Mutating an antibody against the toxin RelE

The target is the addiction module toxin RelE from the Parcubacteria group, or possibly one domain of it: MKIVILFTVHTFLDKLDAPVRSEAYKLLDLLEQYGHSLSMPVAKPIGGGLWELRLTGRPQIRMLYSFCDGFPVVVIALQKQRSALPQSAIELAKRRFSEYCK

The starting antibody Fv, numbered sequentially along each chain, is: VH: EVQLQQSGPELVQPGASVKISCKTSGYTFTVRDMHWVKQSHGKSLEWIGGIYPGDDQKSYKQSFKDKATLTVDKSSSTAYMELNSLTSEDSAVYYCATIERDYWGQGTLVTVSA VL: DILLTQSPAILSVSPGERVSFSCRASQSISSRLHWFQQRINGSPRLLIEYANKLESGIPSRFSGSGSGTDFTLTINSVESEDIADYYCQQTLELTMTFGSGTKLEIK

Folding the sequences together gives this model.
């Protein structure tokens, strides 16, 4: 299916060590294949139509996405350093998505 | 409607620099990436690099890292590419594009005199 | 870099014929393959995104198929306005690449 990955997500992933980057792109491949059907443990809804792709292990990577006209748009990638996602990252993801999908 | 309007053709001497502009309208400039593409005469398209205006993140194809510099001006919704130390191999048409959508500039011809 | 191999380099057909363009990737690119048309003196124009999704405003005689490494663009019944170069592009990774193109000529 269609998947939109914002450039800033690609540049974040490009800075990761090769094994971690490969695993992150495998998760994006699963999102492309399954879309709305992708669920725990790899994907978690986080409210307001926003979802989280979850790379567990070291480092813990999170990619935030939502659906525009049935296709996923991935708007932020980050390394999780606390037990919860920063509220500023969630707010930025929502703003980027709403500006993308008008 | 989305429009990408590029600056006009350039005729320059070897060793000079050129800065190409790509003025955008009809979409939110800061939320979409901008890509630059080179097309030498009779040859295929070659990706130079891209920039995300929202946070100024940019990346270049390795062969262009020392050749091209991408910048944006958010207040005018304009992207720029500067090419330095020009040689005859840099003579080409250069496009800006938002490749996820079908929006391309009209192209800018750069001719480096022999 | 992911290499895209387009074949043949030139297609020469009569008006109304069905024509197919081939693009092969050096590794799997899932469905992240896009097709462009470029008329003489024109900018590239997106025809098909994500292997088989026809862009708005493109005639229905154009279609795309394939996934993984083998992709095909098809024109059902070629018209004179379809004289152009056709390129495939992959967007699997940050470094995008284009095929070398196939020129469509009308006999």
């Amino acid at each position: 299916m269609k998947i939109v990955i914002l450039f800033t997500v690609h540049t974040f992933l490009d800075k990761l060590d090769a094994p971690v980057r490969s695993e992150a792109y495998k998760l994006l491949d699963l999102l492309e294949q399954y879309g709305h059907s992708l669920s725990m443990p790899v994907a978690k809804p986080i409210g307001g139509g926003l979802w989280e792709l979850r790379l567990t292990g070291r480092p813990q990577i999170r990619m935030l996405y939502s659906f525009c006209d049935g296709f996923p748009v991935v708007v932020i990638a980050l390394q999780k350093q606390r037990s919860a996602l920063p509220q500023s990252a969630i707010e930025l993801a929502k703003r980027r998505f709403s500006e993308y999908c008008k | 409607e989305v429009q990408l309007q590029q600056s006009g053709p350039e005729l320059v001497q070897p060793g000079a620099s050129v800065k190409i502009s790509c003025k955008t309208s009809g979409y939110t400039f800061t939320v979409r990436d901008m890509h630059w593409v080179k097309q030498s005469h009779g040859k295929s398209l070659e990706w130079i690099g891209g920039i995300y205006p929202g946070d100024d993140q940019k990346s270049y194809k390795q062969s262009f890292k020392d050749k091209a510099t991408l910048t944006v001006d958010k207040s005018s919704s304009t992207a720029y590419m500067e090419l330095n130390s020009l040689t005859s191999e840099d003579s080409a048409v250069y496009y800006c594009a938002t490749i996820e959508r079908d929006y391309w500039g009209q192209g800018t011809l750069v001719t480096v005199s022999a | 870099d992911i290499l895209l191999t387009q074949s043949p380099a030139i297609l020469s057909v009569s008006p109304g014929e069905r024509v197919s363009f081939s693009c092969r990737a050096s590794q799997s690119i899932s469905s992240r393959l896009h097709w462009f048309q470029q008329r003489i003196n024109g900018s590239p124009r997106l025809l098909i995104e994500y292997a088989n999704k026809l862009e708005s405003g493109i005639p229905s005689r154009f279609s795309g198929s394939g996934s993984g490494t083998d992709f095909t663009l098809t024109i059902n019944s070629v018209e004179s306005e379809d004289i152009a170069d056709y390129y495939c592009q992959q967007t699997l990774e940050l470094t995008m690449t284009f095929g070398s193109g196939t020129k469509l000529e009308i006999k």

All structures and binding outcomes here are computed, not measured.

1. Problem: What does heavy G50I, in CDR-H2, do to the starting design? Solution: Predicted binding is far weaker. Gly50 only grazes the target's Phe7, and with isoleucine the antibody has no reliable modelled placement. A branched side chain probably crowds space that glycine leaves for the ring.

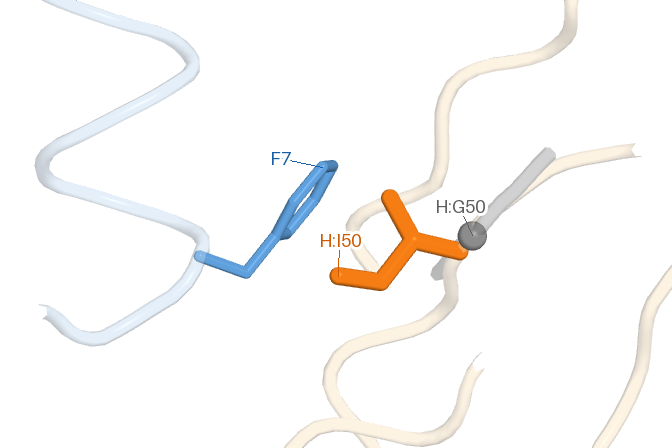
Heavy G50I near Phe7, with the old side chain gray, the new one orange and target residues blue. Throughout, dashed lines are the polar contacts of just the one model drawn; the text counts only contacts that most of the models share.

2. Problem: How does light E93Q, in CDR-L3, fare? Solution: It scores below the starting design. Glu93 has no consistent contact with the target, yet swapping its acid for an amide leaves the docking uncertain. The contacts do not explain this.

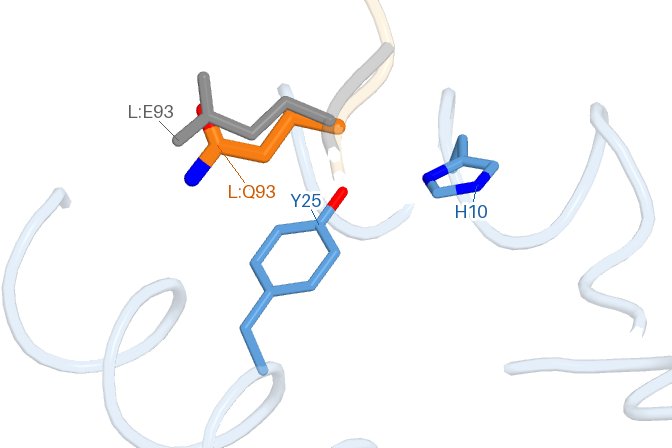
Light E93Q with the target's His10 and Tyr25.

3. Problem: What follows from heavy V31A, in CDR-H1? Solution: Predicted binding is stronger, and Ala31 is carried forward. Valine rests against the target's Glu99 and Tyr100, while alanine reaches only Glu99. Meanwhile heavy Trp47 meets Phe7 and heavy Tyr52 leaves it. The smaller side chain may let the heavy chain settle more comfortably.

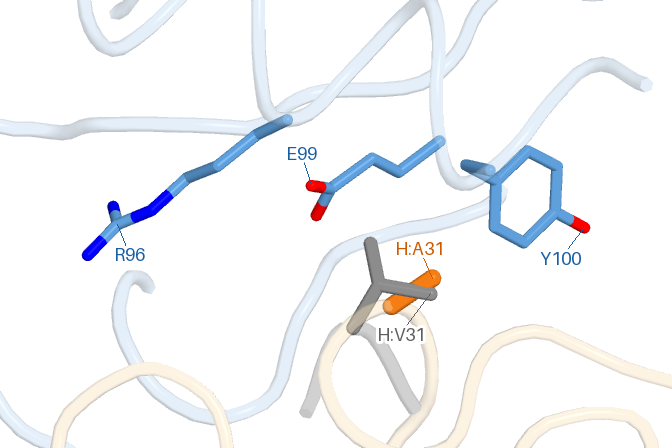
Heavy V31A with the target's Arg96, Glu99 and Tyr100.

4. Problem: How does light L94H, in CDR-L3, compare with the best design so far? Solution: It scores about level and is not kept. Leucine lies against the target's Phe7, His10 and Asp14. Histidine still meets the rings and hydrogen-bonds to Asp14, while heavy Gln57 reaches Thr8. The new bond may only repay the cost of burying a polar group.

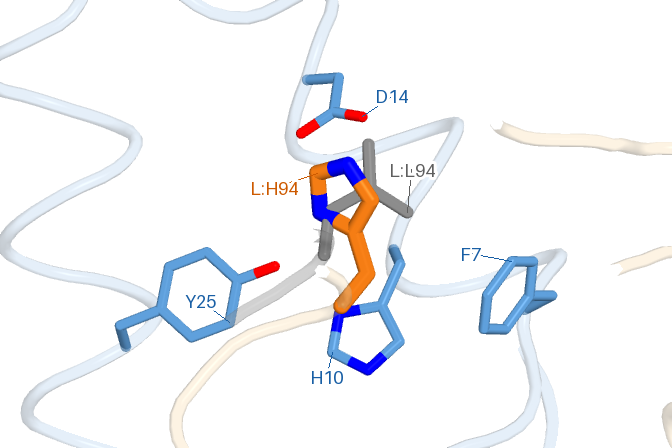
Light L94H with the target's Phe7, His10, Asp14 and Tyr25.

5. Problem: What happens with light R32F, in CDR-L1? Solution: Predicted binding becomes much weaker. Arginine forms salt bridges with the target's Asp29 and Glu32 and hydrogen-bonds to the backbone of Leu28. Phenylalanine can do neither, which probably explains why no dependable complex emerges.

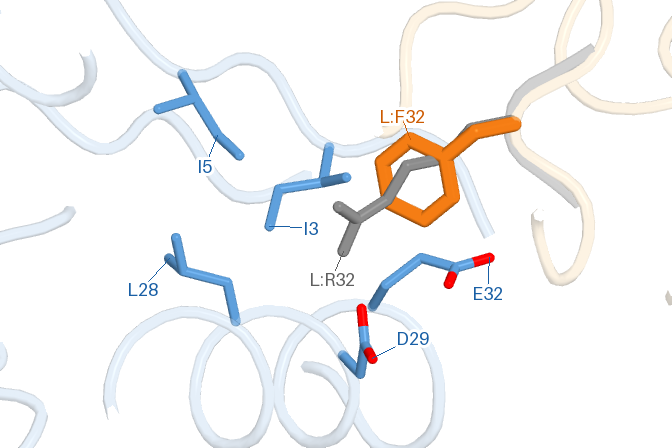
Light R32F, laid onto the earlier design's pose, with the target's Ile3, Ile5, Leu28, Asp29 and Glu32.

6. Problem: What is the effect of light S30E, in the same loop? Solution: The variant scores below the best design so far. Serine hydrogen-bonds to the target's Glu32, whereas glutamate presses against Asp29 and brings negative charge close to both acids. Repulsion is the likely cause, though heavy-chain contacts with Thr11 and Val4 also disappear.

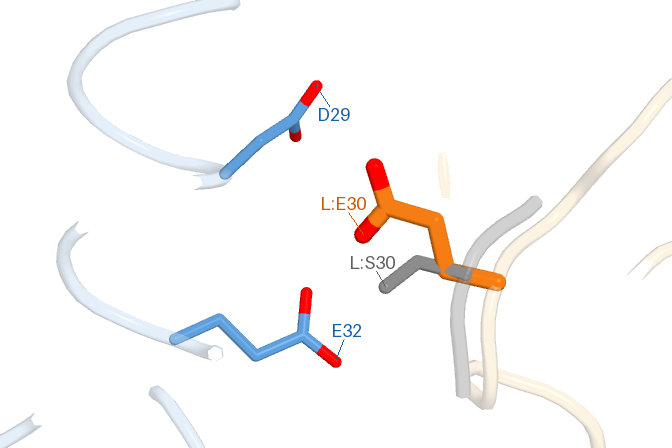
Light S30E with the target's Asp29 and Glu32.

7. Problem: How do heavy G50L/I51V, in CDR-H2, and light L92E, in CDR-L3, fare together? Solution: They score far below the best design so far. The original heavy residues skim the target's Phe7, and light Leu92 skims His10, Tyr25 and Asp29. The variant cannot be placed with confidence. Bulk at heavy 50, as in round 1, and an acid near Asp29 are both plausible causes, but this round cannot separate the mutations.

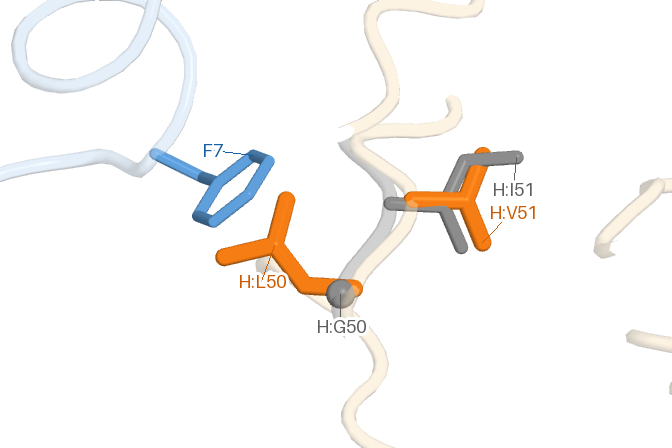
Heavy G50L/I51V, laid onto the earlier design's pose, with the target's Phe7.

8. Problem: What does light S30R do? Solution: Predicted binding is essentially unchanged, so serine stays. Arginine replaces the hydrogen bond to the target's Glu32 with salt bridges to Asp29 and Glu32, while light Lys53 loses touch with Met1. Light Arg32 already pairs with these acids, so more positive charge may add little. With round 6, this suggests that position 30 tolerates a base better than an acid.

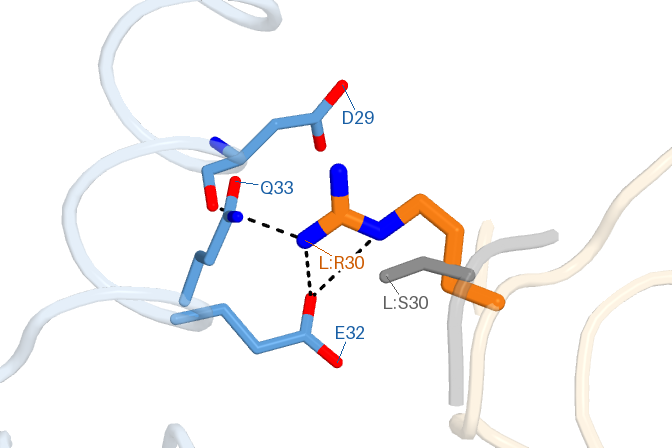
Light S30R with the target's Asp29, Glu32 and Gln33.

9. Problem: And light S31K, next door? Solution: Predicted binding is weaker. Serine brushes the target's Glu32, but lysine finds no lasting partner despite its complementary charge. Heavy-chain contacts shift around Phe7 and Thr8, and heavy Arg32 loses its hydrogen bond to the Tyr100 backbone. The cost may therefore be indirect.

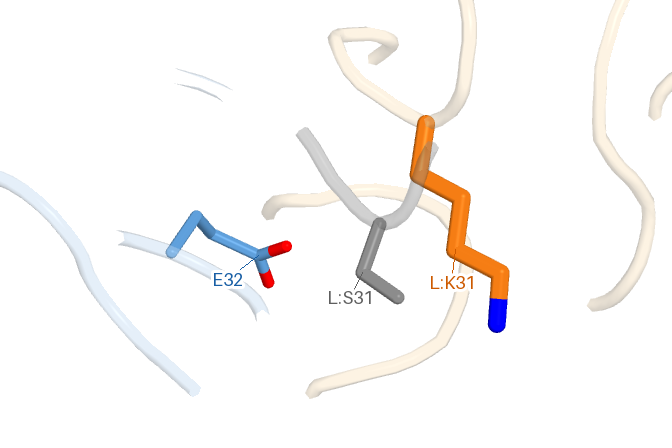
Light S31K with the target's Glu32.

10. Problem: What comes of light L92Y, in CDR-L3? Solution: It scores far above the best design so far and takes its place. Leucine hardly reaches the target, whereas tyrosine lies against Tyr25 and Asp29 and hydrogen-bonds to Asp29. Light Arg32 also gains contact with Ile3, and light Leu94 with Thr11. A long ring with a hydroxyl tip seems well suited to a helical surface offering both an aromatic group and an acid.

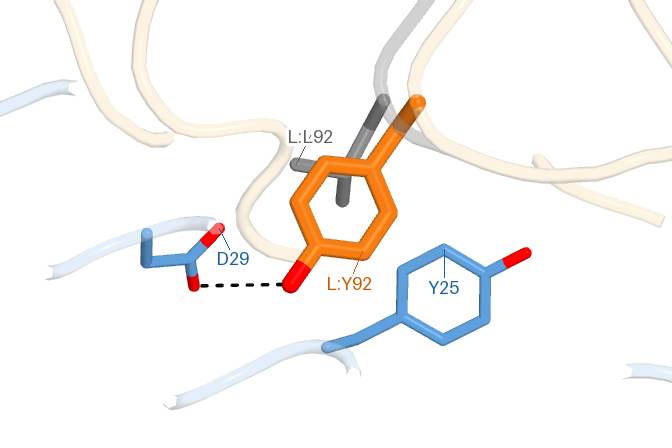
Light L92Y with the target's Tyr25 and Asp29.

11. Problem: What results from heavy D55S/S59L, in CDR-H2, with light Y92L? Solution: Predicted binding is much weaker. Heavy Ser55 gives up aspartate's salt bridge to the target's Arg96 and hydrogen bond to Thr8. Heavy Leu59 meets Phe7 as serine did. Light Leu92 loses tyrosine's hold on Tyr25 and Asp29. Undoing round 10 probably accounts for much of the drop, leaving the share of the heavy mutations unknown.

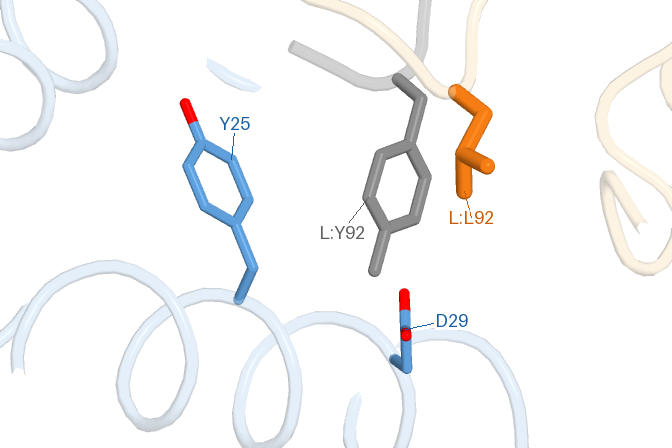
Light Y92L with the target's Tyr25 and Asp29.

12. Problem: How does heavy A31D/Q57E/D102N, spanning all three heavy CDRs, compare? Solution: Predicted binding is stronger, and all three mutations are kept. Asp31 still touches the target's Glu99, a like charge, but adds a salt bridge to Lys102. Glu57 retains glutamine's contact with Thr8 and hydrogen-bonds to Thr11. Heavy 102 makes no lasting contact in either form. Heavy Tyr52 gains a hydrogen bond to Glu99, while some contacts with Leu6 and Phe7 go. The new polar pairings may outweigh these losses, but no single mutation can be credited.

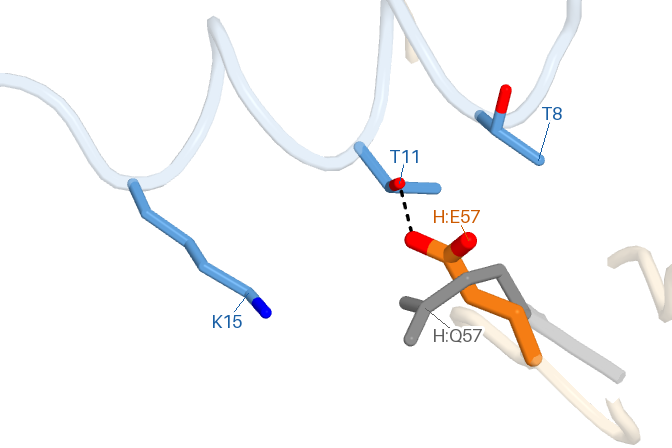
Heavy Q57E with the target's Thr8, Thr11 and Lys15.

13. Problem: What about heavy S59K/E100R, in CDR-H2 and CDR-H3, with light Y50H, in CDR-L2? Solution: The combination scores below the best design so far. Heavy Lys59 trades contact with the target's Phe7 for a salt bridge to Asp14. Heavy Arg100 stays against the target's Tyr100 but lacks glutamate's hydrogen bond. Light His50 still touches Lys2 and bonds to the Ile3 backbone, but no longer nestles against Ile3. Heavy Glu57 gains a salt bridge to Lys15 as heavy Asp31 loses its own to Lys102. The new charge pairs apparently fail to cover the combined losses.

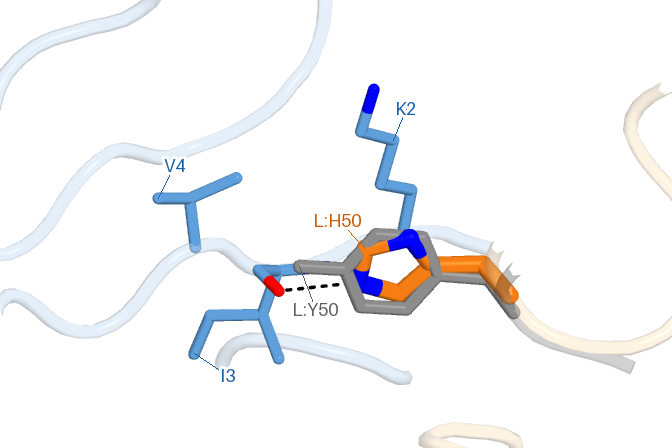
Light Y50H with the target's Lys2, Ile3 and Val4.

14. Problem: What does heavy K58I, in CDR-H2, do? Solution: It scores about the same and is not adopted. Lysine and isoleucine both only graze the target's Phe7, although heavy Tyr52 regains contact with that ring. This side chain probably contributes little to the interface.

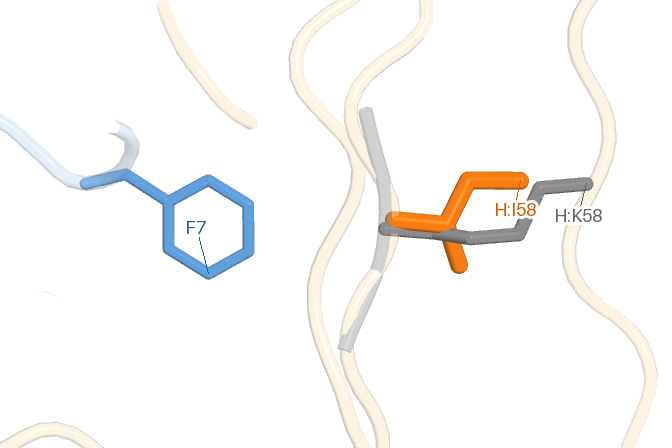
Heavy K58I with the target's Phe7.

15. Problem: How does heavy R32I, in CDR-H1, fare? Solution: Predicted binding holds steady, and arginine stays. Arg32 leans on the target's Tyr100 and hydrogen-bonds to its backbone, while isoleucine makes no persistent contact. Heavy Arg101 takes over the backbone bond, which may explain why the loss costs so little.

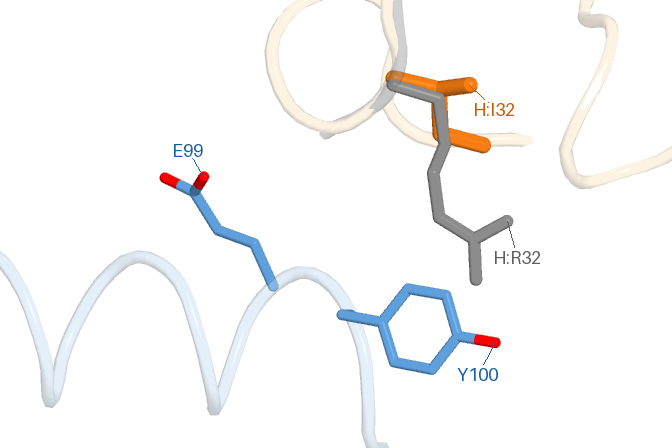
Heavy R32I with the target's Glu99 and Tyr100.

The best design overall comes from round 12 and carries heavy V31D/Q57E/D102N and light L92Y. It scores far above the start, with a confidently predicted interface: VH: EVQLQQSGPELVQPGASVKISCKTSGYTFTDRDMHWVKQSHGKSLEWIGGIYPGDDEKSYKQSFKDKATLTVDKSSSTAYMELNSLTSEDSAVYYCATIERNYWGQGTLVTVSA VL: DILLTQSPAILSVSPGERVSFSCRASQSISSRLHWFQQRINGSPRLLIEYANKLESGIPSRFSGSGSGTDFTLTINSVESEDIADYYCQQTYELTMTFGSGTKLEIK

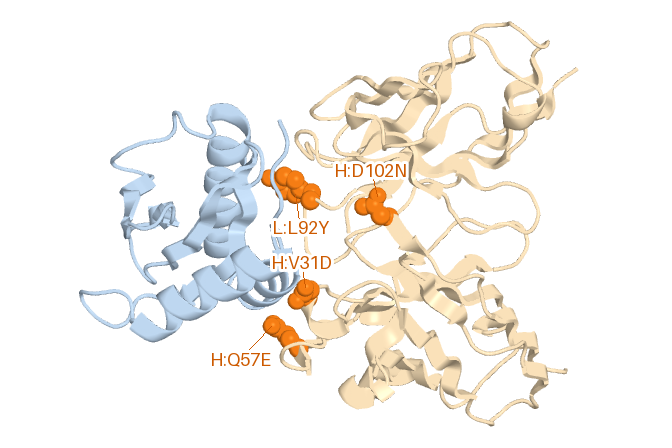
The final complex, with the target pale blue, the antibody pale orange and side chains that differ from the start as orange spheres.

What does this target want? The predictions most clearly favor tyrosine at light 92, against the target's Tyr25 and Asp29, and arginine at light 32, facing Asp29 and Glu32. Serine or arginine suits light 30. Around the target's Phe7, they favor glycine at heavy 50, with heavy Asp33, His35 and Ser59 lining the ring and leucine or histidine at light 94.

Other preferences rest on grouped mutations or final contacts alone. These include acids at heavy 31 and 55 for the target's Lys102 and Arg96, and glutamates at heavy 57 and 100 to hydrogen-bond with Thr11 and Tyr100. Light Glu49 pairs with Lys2, while light Tyr50 covers Lys2 and Ile3.

The predictions argue against bulk at heavy 50, an acid at light 30, phenylalanine at light 32 and, for less clear reasons, lysine at light 31 and glutamine at light 93. An extra salt bridge or hydrogen bond does not by itself ensure stronger predicted binding.